# Reading an antibody interface with the CheW-like domain of CheA

The starting design is an antibody Fv modelled against the CheW-like domain of the chemotaxis protein CheA from Cereibacter sphaeroides.

Target sequence: VLDGMVVDVGGQTMVVPVSAIVETLRPRPADIHVLGSGDQVVAIRGSLVPIVDCGSIFGFRAPVRSYEESVLLLVETARQKLCALVVDTIHDQRQVVIKGLENGYGRIPGVAAATILGDGRIALIIAPEEAVDIGTS

Starting design: VH: QVQLVQSGAEVKKPGASVKVSCKASGYIFILYYMEWVRQAPRQGLEWMGEISPNRGTTRLNQKFKDRVTMTRDTSTSTVYMELSSLRSEDTAVYYCARLELLGYKAYWGQGTLVTVSS VL: DIVMTQTPLSLSVTPGQPASISCRSSQSLVAEFGTNLLYWYLHKPGQPPQLLIYEASNRASGVPDRFSGSGSGTDFTLKISRVEAEDVGVYYCMQLLELPYTFGGGTKVEIK

The predicted pose of the binder on its target:
């Protein structure tokens, strides 16, 4: 059993482990900056936090160009690294039953497991630390 | 629709403790830090600290560190601030507030008057 | 701690006239990319504080355009172009650059 936040990313329902979430951000254009490397960051008070687009990482959609219609979930990894994960919509917090990826799909980078929601939908459970590592490498 | 509803006014004697509650509704409770701010009579506003409702961790104004405890109950969407070893100068209105990290929105409870008198 | 100093301590204003409130911080409030982490609140009696201006110069949602903020670094100003009866209260500046977050001492605005 896992406390998870149910979200949508690129038409897919996913679950973010609540334990990693620091806060929800709804940025304005002035909050977003592009570094010389091309990487995007969100300015949170005195800090710059890298943005990782979950839709892009998992191949569900092209990277968003504007975050005004998206939600950023500020997460902290076990290494105390902060990152802002882009999701399309946040639904609600739920306790979910963790299931392995049973049907021979193998390991999916950035995904910890799966679950079946109460309406029968299958949702992938994001591995926040791995997703951050993928998006920031 | 965001609402922060605080417990009622309290009268306490010096040396006692007070625990103020703040019940949140209209949003997903664990997604935002909660702040505590007080205002003594004829004084300015003073930030006391904050709690992550998700993690239960706190960052406290060092002025209050040894006397303030902040907790939460995620099942009731409620945060608590407890101030111990009360003094007359702790007489104030105590507010809970959701001050968003990006800073362009803020939501405040209605305030709780705590009176400390002999 | 960052000390926030407001002047004047009080203003008595004829309705329809302008008001100007100054806030000075003991150190620069400029963050990365030039953002000033300075905020203005209005605290009316019997009500919780209300955010007016964020990041020195941006009006919060629902705040009338007669309120404007300006300044950078350590010196900031809140202006009310035409004071109305509902503007009565105590105005505070606040910094969110570093812990502990701190407020100015307040400026009481009254109608003559």
């Amino acid at each position: 059993v896992l406390d998870g936040m149910v979200v949508d990313v690129g038409g897919q329902t996913m679950v973010v482990p609540v334990s990693a979430i620091v806060e929800t951000l709804r940025p304005r254009p002035a909050d977003i900056h592009v570094l010389g490397s091309g990487d995007q960051v969100v300015a949170i008070r005195g800090s710059l936090v890298p943005i990782v687009d979950c839709g892009s990482i998992f191949g569900f959609r092209a990277p968003v160009r504007s975050y005004e219609e998206s939600v950023l979930l500020l997460v902290e990894t076990a290494r105390q690294k902060l990152c802002a994960l882009v999701v399309d919509t946040i639904h609600d917090q739920r306790q979910v039953v963790i299931k392995g990826l049973e049907n021979g799909y193998g390991r999916i980078p950035g995904v910890a497991a799966a679950t079946i929601l109460g309406d029968g939908r299958i949702a992938l459970i994001i591995a926040p630390e791995e997703a951050v590592d993928i998006g920031t490498s | 629709q965001v609402q922060l509803v605080q417990s009622g006014a309290e009268v306490k004697k010096p040396g006692a403790s007070v625990k103020v509650s703040c019940k949140a509704s209209g949003y997903i409770f664990i997604l935002y830090y909660m702040e505590w701010v007080r205002q003594a009579p004829r004084q300015g506003l003073e930030w006391m600290g904050e709690i992550s409702p998700n993690r239960g961790t706190t960052r406290l104004n060092q002025k209050f560190k040894d006397r303030v405890t902040m907790t939460r109950d995620t099942s009731t969407s409620t945060v608590y601030m407890e101030l111990s070893s009360l003094r007359s100068e702790d007489t104030a209105v105590y507010y809970c507030a959701r001050l968003e990290l990006l800073g362009y929105k803020a939501y405040w409870g209605q305030g709780t008057l705590v009176t400390v008198s002999s | 701690d960052i000390v926030m100093t407001q002047t004047p301590l009080s203003l008595s204003v004829t309705p329809g006239q302008p008001a100007s409130i100054s806030c000075r911080s003991s150190q620069s409030l400029v963050a990365e990319f030039g953002t000033n982490l300075l905020y203005w609140y209005l605290h009316k009696p019997g009500q919780p504080p209300q955010l007016l201006i964020y990041e020195a110069s941006n009006r919060a949602s629902g705040v009338p355009d007669r309120f404007s903020g300006s300044g950078s670094g350590t010196d900031f100003t809140l202006k009310i172009s035409r004071v109305e009866a509902e503007d009565v209260g105590v105005y505070y500046c606040m910094q969110l650059l570093e812990l502990p977050y701190t407020f100015g001492g307040g400026t009481k605005v009254e109608i003559k």

All structures and effects described here are model predictions, untested by experiment. Numbering is sequential along each chain.

In VH, CDR-H1 sets Ile28, Ile30 and Leu31 against target Met5. CDR-H2 hydrogen-bonds to the target backbone through Asn54 and Arg55, while CDR-H3 lays Leu101 and Leu102 over target Leu25. In VL, Glu32 and Phe33 meet target Leu48, and Leu37, Leu96 and Tyr101 gather around target Arg45. Each mutant is compared with the parent sequence, the best design so far.

## VH L101R + VL Y101F

Q: What does VH L101R + VL Y101F do to complex formation?

A: Complex formation is predicted to be disfavoured, so the parent stays. VH Leu101 rests against target Glu23, Leu25 and Ile44, and VL Tyr101 hydrogen-bonds to target Arg45. The mutant has no reliable pose; either the added charge or the missing hydroxyl could be responsible.

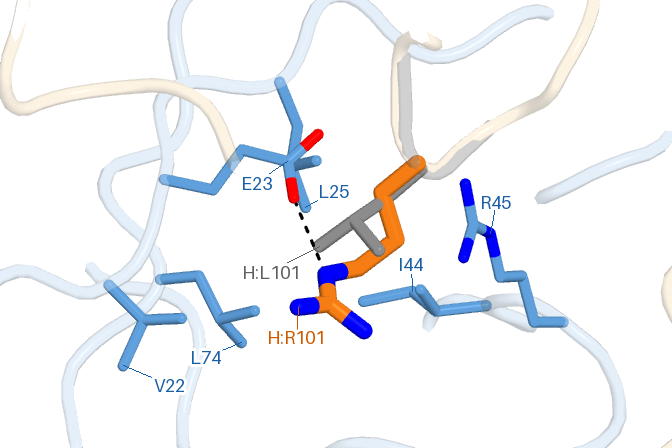
VH L101R, with the old side chain gray, the new one orange, and target residues including Glu23, Leu25 and Arg45 blue. The close-ups each come from a single predicted structure, whose polar contacts are dashed; the discussion ignores those that don't recur across predictions.

## VH Y32H + VL E32P

Q: In the model, does VH Y32H + VL E32P tighten or loosen the complex?

A: It tightens the modelled complex, and both substitutions are kept. Like their predecessors, VH His32 touches target Glu23 and VL Pro32 touches target Leu48. Proline may suit that hydrophobic neighbour better than glutamate, but the contacts offer no clear explanation.

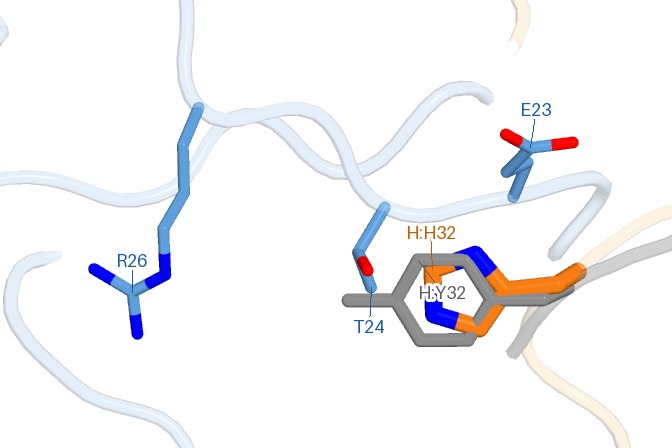
VH Y32H beside target Glu23, Thr24 and Arg26.

## VH S52L + VH L101R + VL L99A

Q: Does VH S52L + VH L101R + VL L99A disrupt association with the target?

A: No, predicted association is strongly promoted, and this becomes the parent sequence. VH Leu52 reaches target Val22, where serine had no lasting contact. VH Arg101 gives up target Ile44 and a backbone hydrogen bond to Glu23, but forms a salt bridge with that glutamate, despite the nearby positive charge of target Arg45. VL position 99 makes no steady contact either way.

The new hydrophobic contact and charge pair plausibly help, though neither is isolated. Since arginine is accepted here, suspicion for the earlier loss shifts toward VL Y101F.

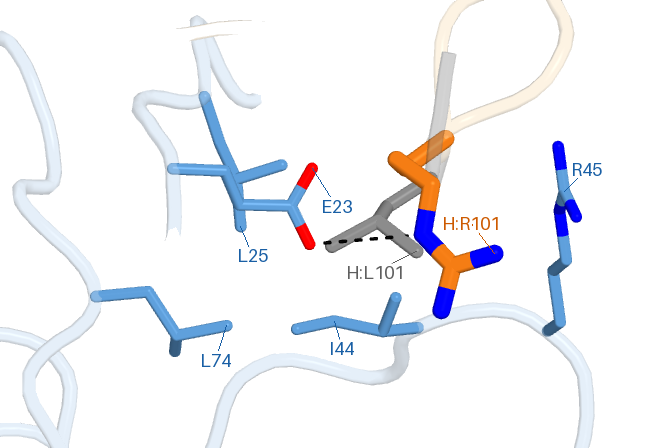
VH L101R among target Glu23, Leu25, Ile44, Arg45 and Leu74.

## VL T35I + VL E98Q

Q: How does VL T35I + VL E98Q change binding?

A: It sharply erodes predicted binding and is dropped. Neither VL Thr35 in CDR-L1 nor VL Glu98 in CDR-L3 steadily touches the target, yet the mutant cannot be placed confidently. The contacts do not explain this.

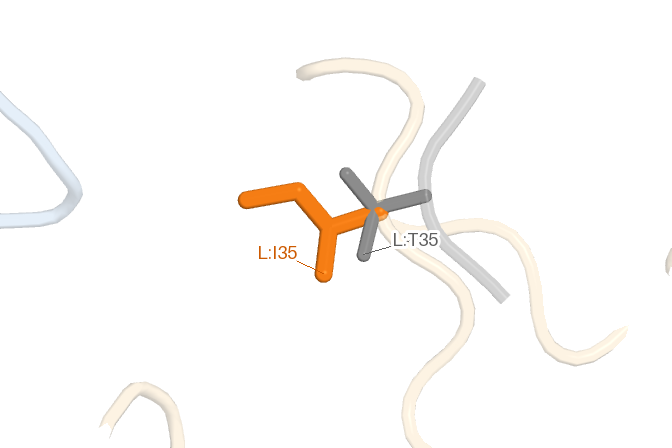
VL T35I, with the parent superimposed on the mutant's pose.

## VH L52N + VL P32E

Q: How does complex formation respond to VH L52N + VL P32E?

A: It is predicted to be strongly disfavoured, and the parent stands. VH Leu52 covers target Val22, and VL Pro32 now lies against target Gly46 and Leu48. Polar replacements probably suit these nonpolar spots poorly, although the mutant's pose is uncertain.

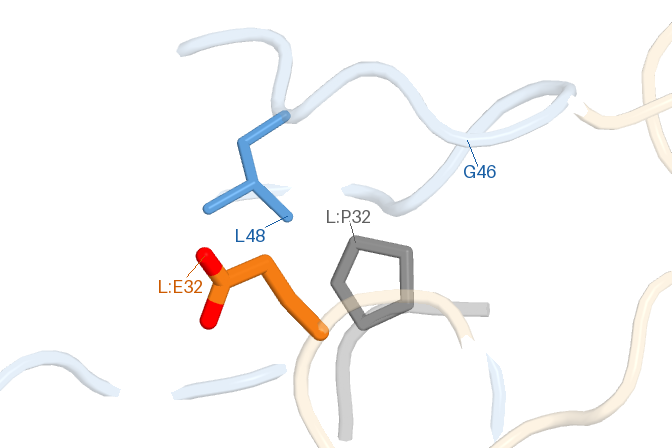
VL P32E beside target Gly46 and Leu48.

## VH Y33F + VH Y104R

Q: Does VH Y33F + VH Y104R tighten or loosen the modelled complex?

A: The modelled complex loosens greatly, so neither is kept. VH Tyr33 contacts target Val22 and Glu23; VH Tyr104 hydrogen-bonds to the backbone of target Arg26 and leans on Arg28. An arginine there might repel Arg28, but no dependable pose emerges to check this.

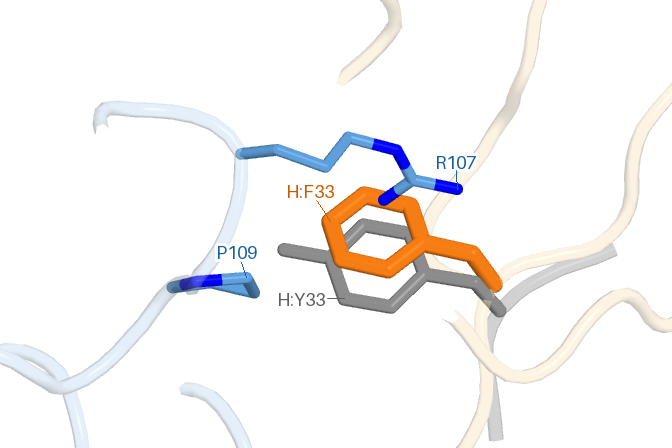
VH Y33F with target Arg107 and Pro109, the parent overlaid on the mutant's pose.

## VH P53V + VL N58D + VL E98Q

Q: Does VH P53V + VL N58D + VL E98Q disrupt association?

A: Yes, predicted association is severely disrupted, and the parent remains. None of these positions holds a steady target contact before or after. Elsewhere, VH Leu31 trades target Ile90 for Ile21, VH Tyr33 leaves target Glu23, and VH Arg101 loses its packing against target Arg45, suggesting an indirect effect.

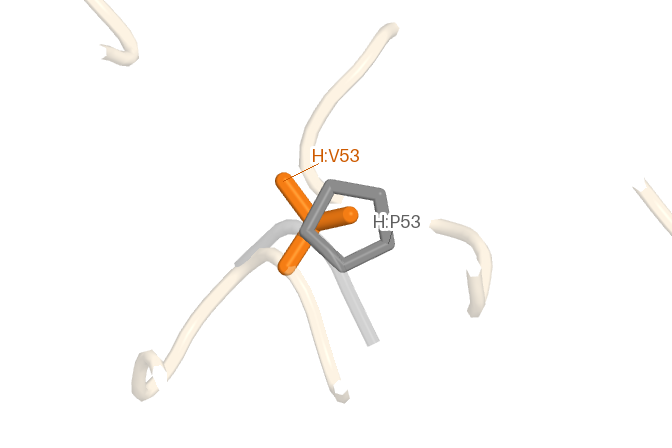
VH P53V, with no target residue close enough to draw.

## VH L102I + VL F33Y

Q: Briefly, how does VH L102I + VL F33Y change binding?

A: It greatly erodes predicted binding and is set aside. VH Leu102 nestles among target Leu25, Pro27, Asp31 and Ile44, while VL Phe33 meets target His33 and Leu48. Altered branching or an extra hydroxyl may spoil these fits; the mutant's placement is unresolved.

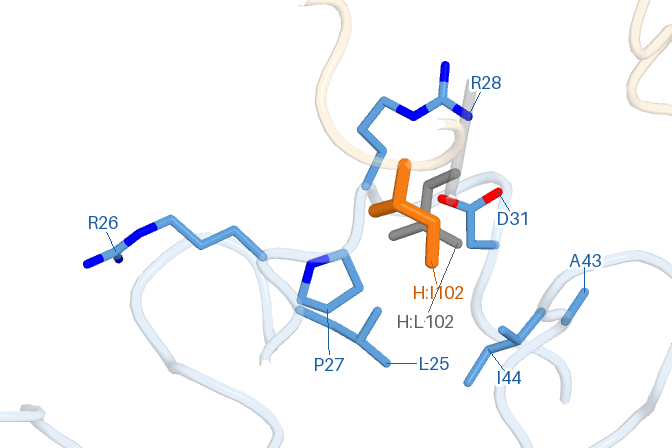
VH L102I with target residues including Leu25, Pro27, Asp31 and Ile44.

## VH L52V + VH L99Y + VL F33I

Q: What is the outcome of VH L52V + VH L99Y + VL F33I for complex formation?

A: It is predicted to be heavily disfavoured, leaving the parent in place. Valine shortens the reach toward target Val22, and isoleucine removes the ring beside target His33. Tyrosine adds bulk at VH Leu99, which has a backbone hydrogen bond with target Arg45. Without a trustworthy pose, any of these could matter.

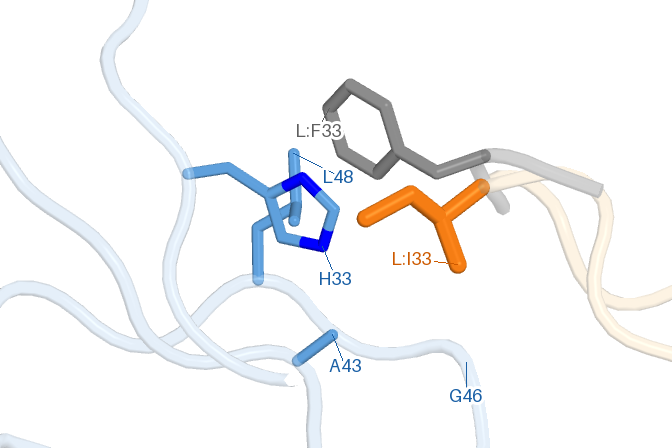
VL F33I near target His33 and Leu48, the parent overlaid on the mutant's pose.

## VH L52W + VH N54W + VH Y104D

Q: In the model, does VH L52W + VH N54W + VH Y104D tighten or loosen the complex?

A: It markedly loosens the modelled complex and is discarded. VH Asn54 hydrogen-bonds to the backbone of target Val18 and Ile21, near VH Leu52 on Val22, and tryptophans may crowd this stretch. Aspartate also removes the ring lying against target Arg28. The new contacts cannot be assigned reliably.

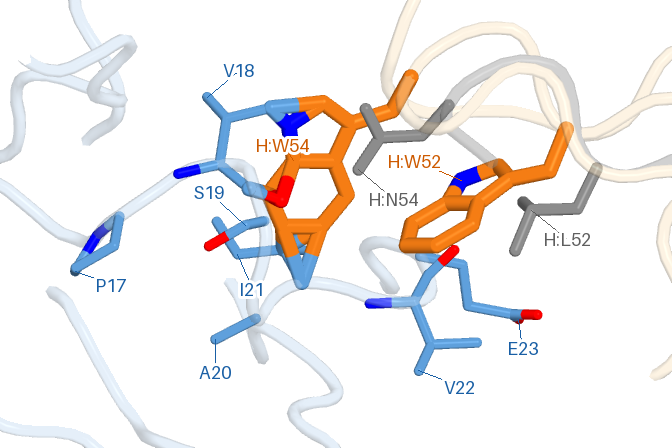
VH L52W + VH N54W along target Pro17 to Glu23.

## VH L52N + VL A99L

Q: Does VH L52N + VL A99L disrupt association?

A: Yes, association is predicted to suffer badly, so the parent holds. VH Asn52 only grazes target Val22, which leucine covered, and VL position 99 still has no steady contact. This supports a need for hydrophobic packing at VH position 52, though the restored VL leucine may act indirectly.

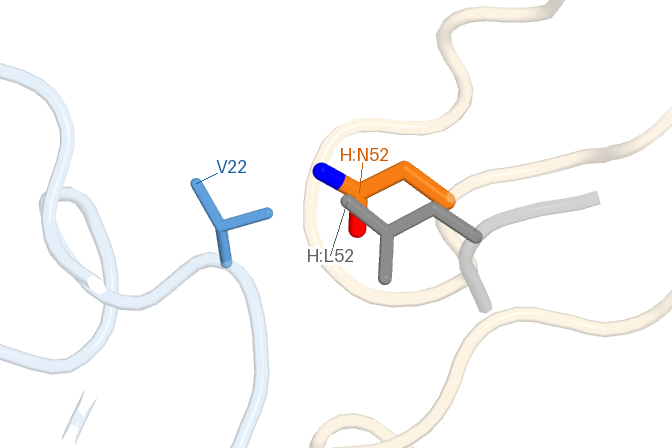
VH L52N beside target Val22.

## VH H32T + VH N54L

Q: How does VH H32T + VH N54L change binding?

A: It steeply erodes expected binding and is not retained. In the parent, VH His32 now rests on target Thr24. Leucine resembles VH Asn54 in size but lacks its amide, so lost hydrogen bonds to the target backbone are a plausible cause. No convincing pose confirms it.

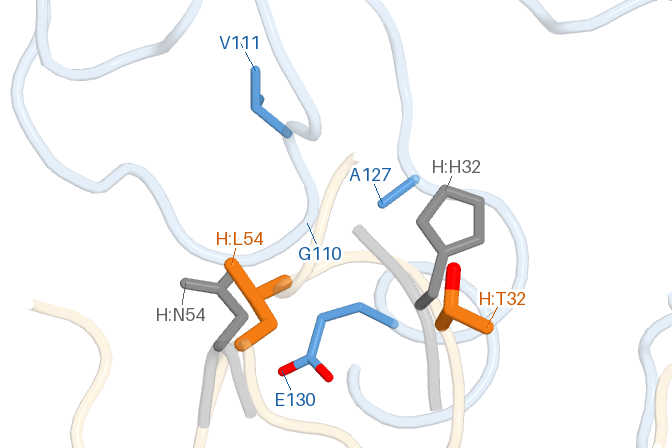
VH H32T + VH N54L with target Gly110, Val111, Ala127 and Glu130, the parent overlaid on the mutant's pose.

## VH I28F + VH Y33F

Q: What happens to complex formation with VH I28F + VH Y33F?

A: It is predicted to be strongly disfavoured, and the parent is unchanged. VH Ile28 touches target Met5, where a ring may fit poorly. VH Y33F again accompanies an uncertain pose, suggesting that the tyrosine beside target Glu23 needs its hydroxyl, though it has not been changed alone.

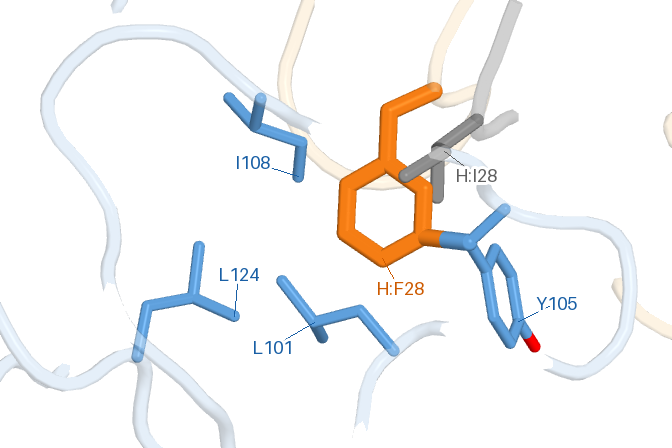
VH I28F with target Leu101, Tyr105, Ile108 and Leu124, the parent overlaid on the mutant's pose.

## VH P53V + VL T35I

Q: Does VH P53V + VL T35I tighten or loosen the modelled complex?

A: It tightens the modelled complex, and both join the parent sequence. VH Val53, like proline, has no steady target contact, while VL Ile35 newly brushes target His33 and Ala43. That hardly explains the gain, especially as VL Glu55 loses a salt bridge to target Arg28. Each substitution previously fared badly alongside VL E98Q, which now looks the likelier cause of those losses.

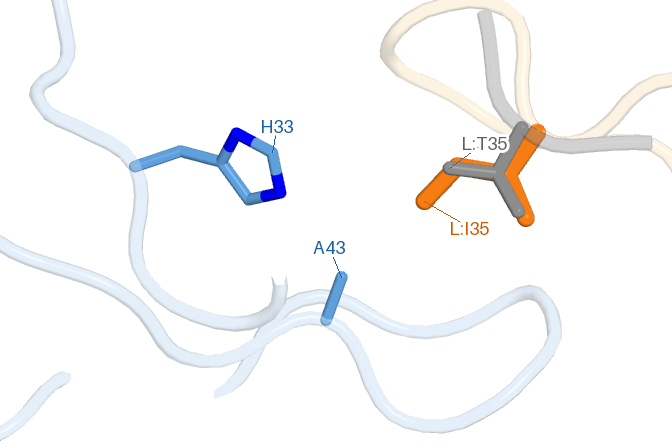
VL T35I near target His33 and Ala43.

## VH N54M + VH Y104D

Q: Does VH N54M + VH Y104D disrupt association?

A: Yes, predicted association is severely disrupted, and neither is adopted. The mutant lacks both the amide suited to the backbone of target Val18 and Ile21 and the tyrosine spanning target Arg26 and Arg28. Its pose is unsettled, and either loss could be to blame.

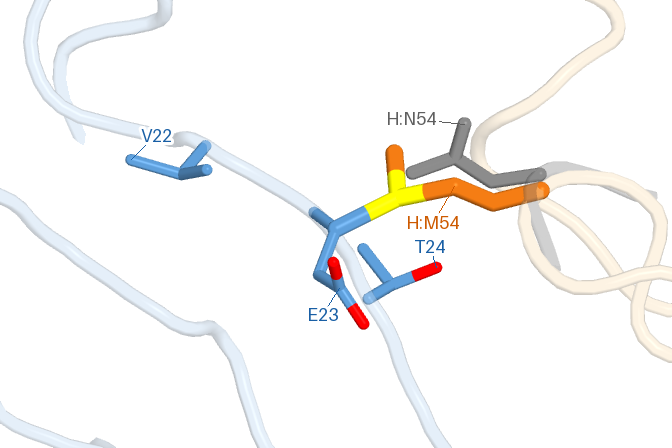
VH N54M with target Val22, Glu23 and Thr24, the parent overlaid on the mutant's pose.

## What this target wants

The best design carries VH Y32H + S52L + P53V + L101R and VL E32P + T35I + L99A. Its interface is confidently modelled, and it is predicted to bind far better than the start.

Final design: VH: QVQLVQSGAEVKKPGASVKVSCKASGYIFILHYMEWVRQAPRQGLEWMGEILVNRGTTRLNQKFKDRVTMTRDTSTSTVYMELSSLRSEDTAVYYCARLERLGYKAYWGQGTLVTVSS VL: DIVMTQTPLSLSVTPGQPASISCRSSQSLVAPFGINLLYWYLHKPGQPPQLLIYEASNRASGVPDRFSGSGSGTDFTLKISRVEAEDVGVYYCMQLLEAPYTFGGGTKVEIK

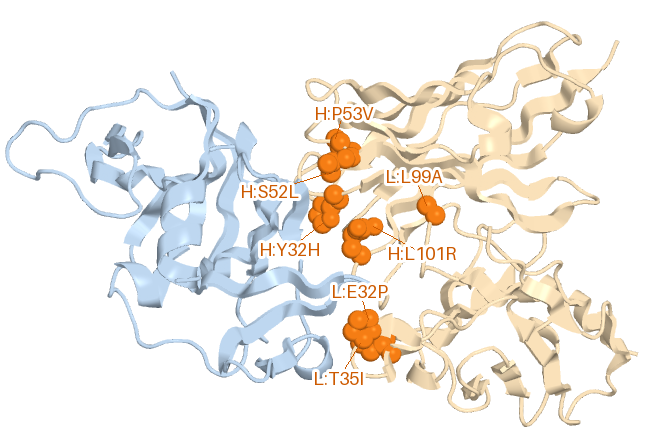
The final complex, with the target pale blue, the binder pale orange and the substituted side chains as orange spheres.

The predictions favour a medium-sized hydrophobic side chain, VH Leu52, on target Val22, and a positive one, VH Arg101, at target Glu23. They favour nonpolar packing by VH Ile30 and Leu31 at target Met5, VH Leu102 around target Leu25, and VL Pro32 and Phe33 at target Leu48. They also favour keeping VH Asn54 and Tyr104 for hydrogen bonds to the target backbone, and VL Tyr101 for its bond to target Arg45.

The models discourage polar or resized replacements for VH Leu52, reshaping VH Leu102 or VL Phe33, removing the hydroxyl of VH Tyr33 or VL Tyr101, and neutralising VL Glu98. Because every mutant combines substitutions, each of these preferences remains an inference.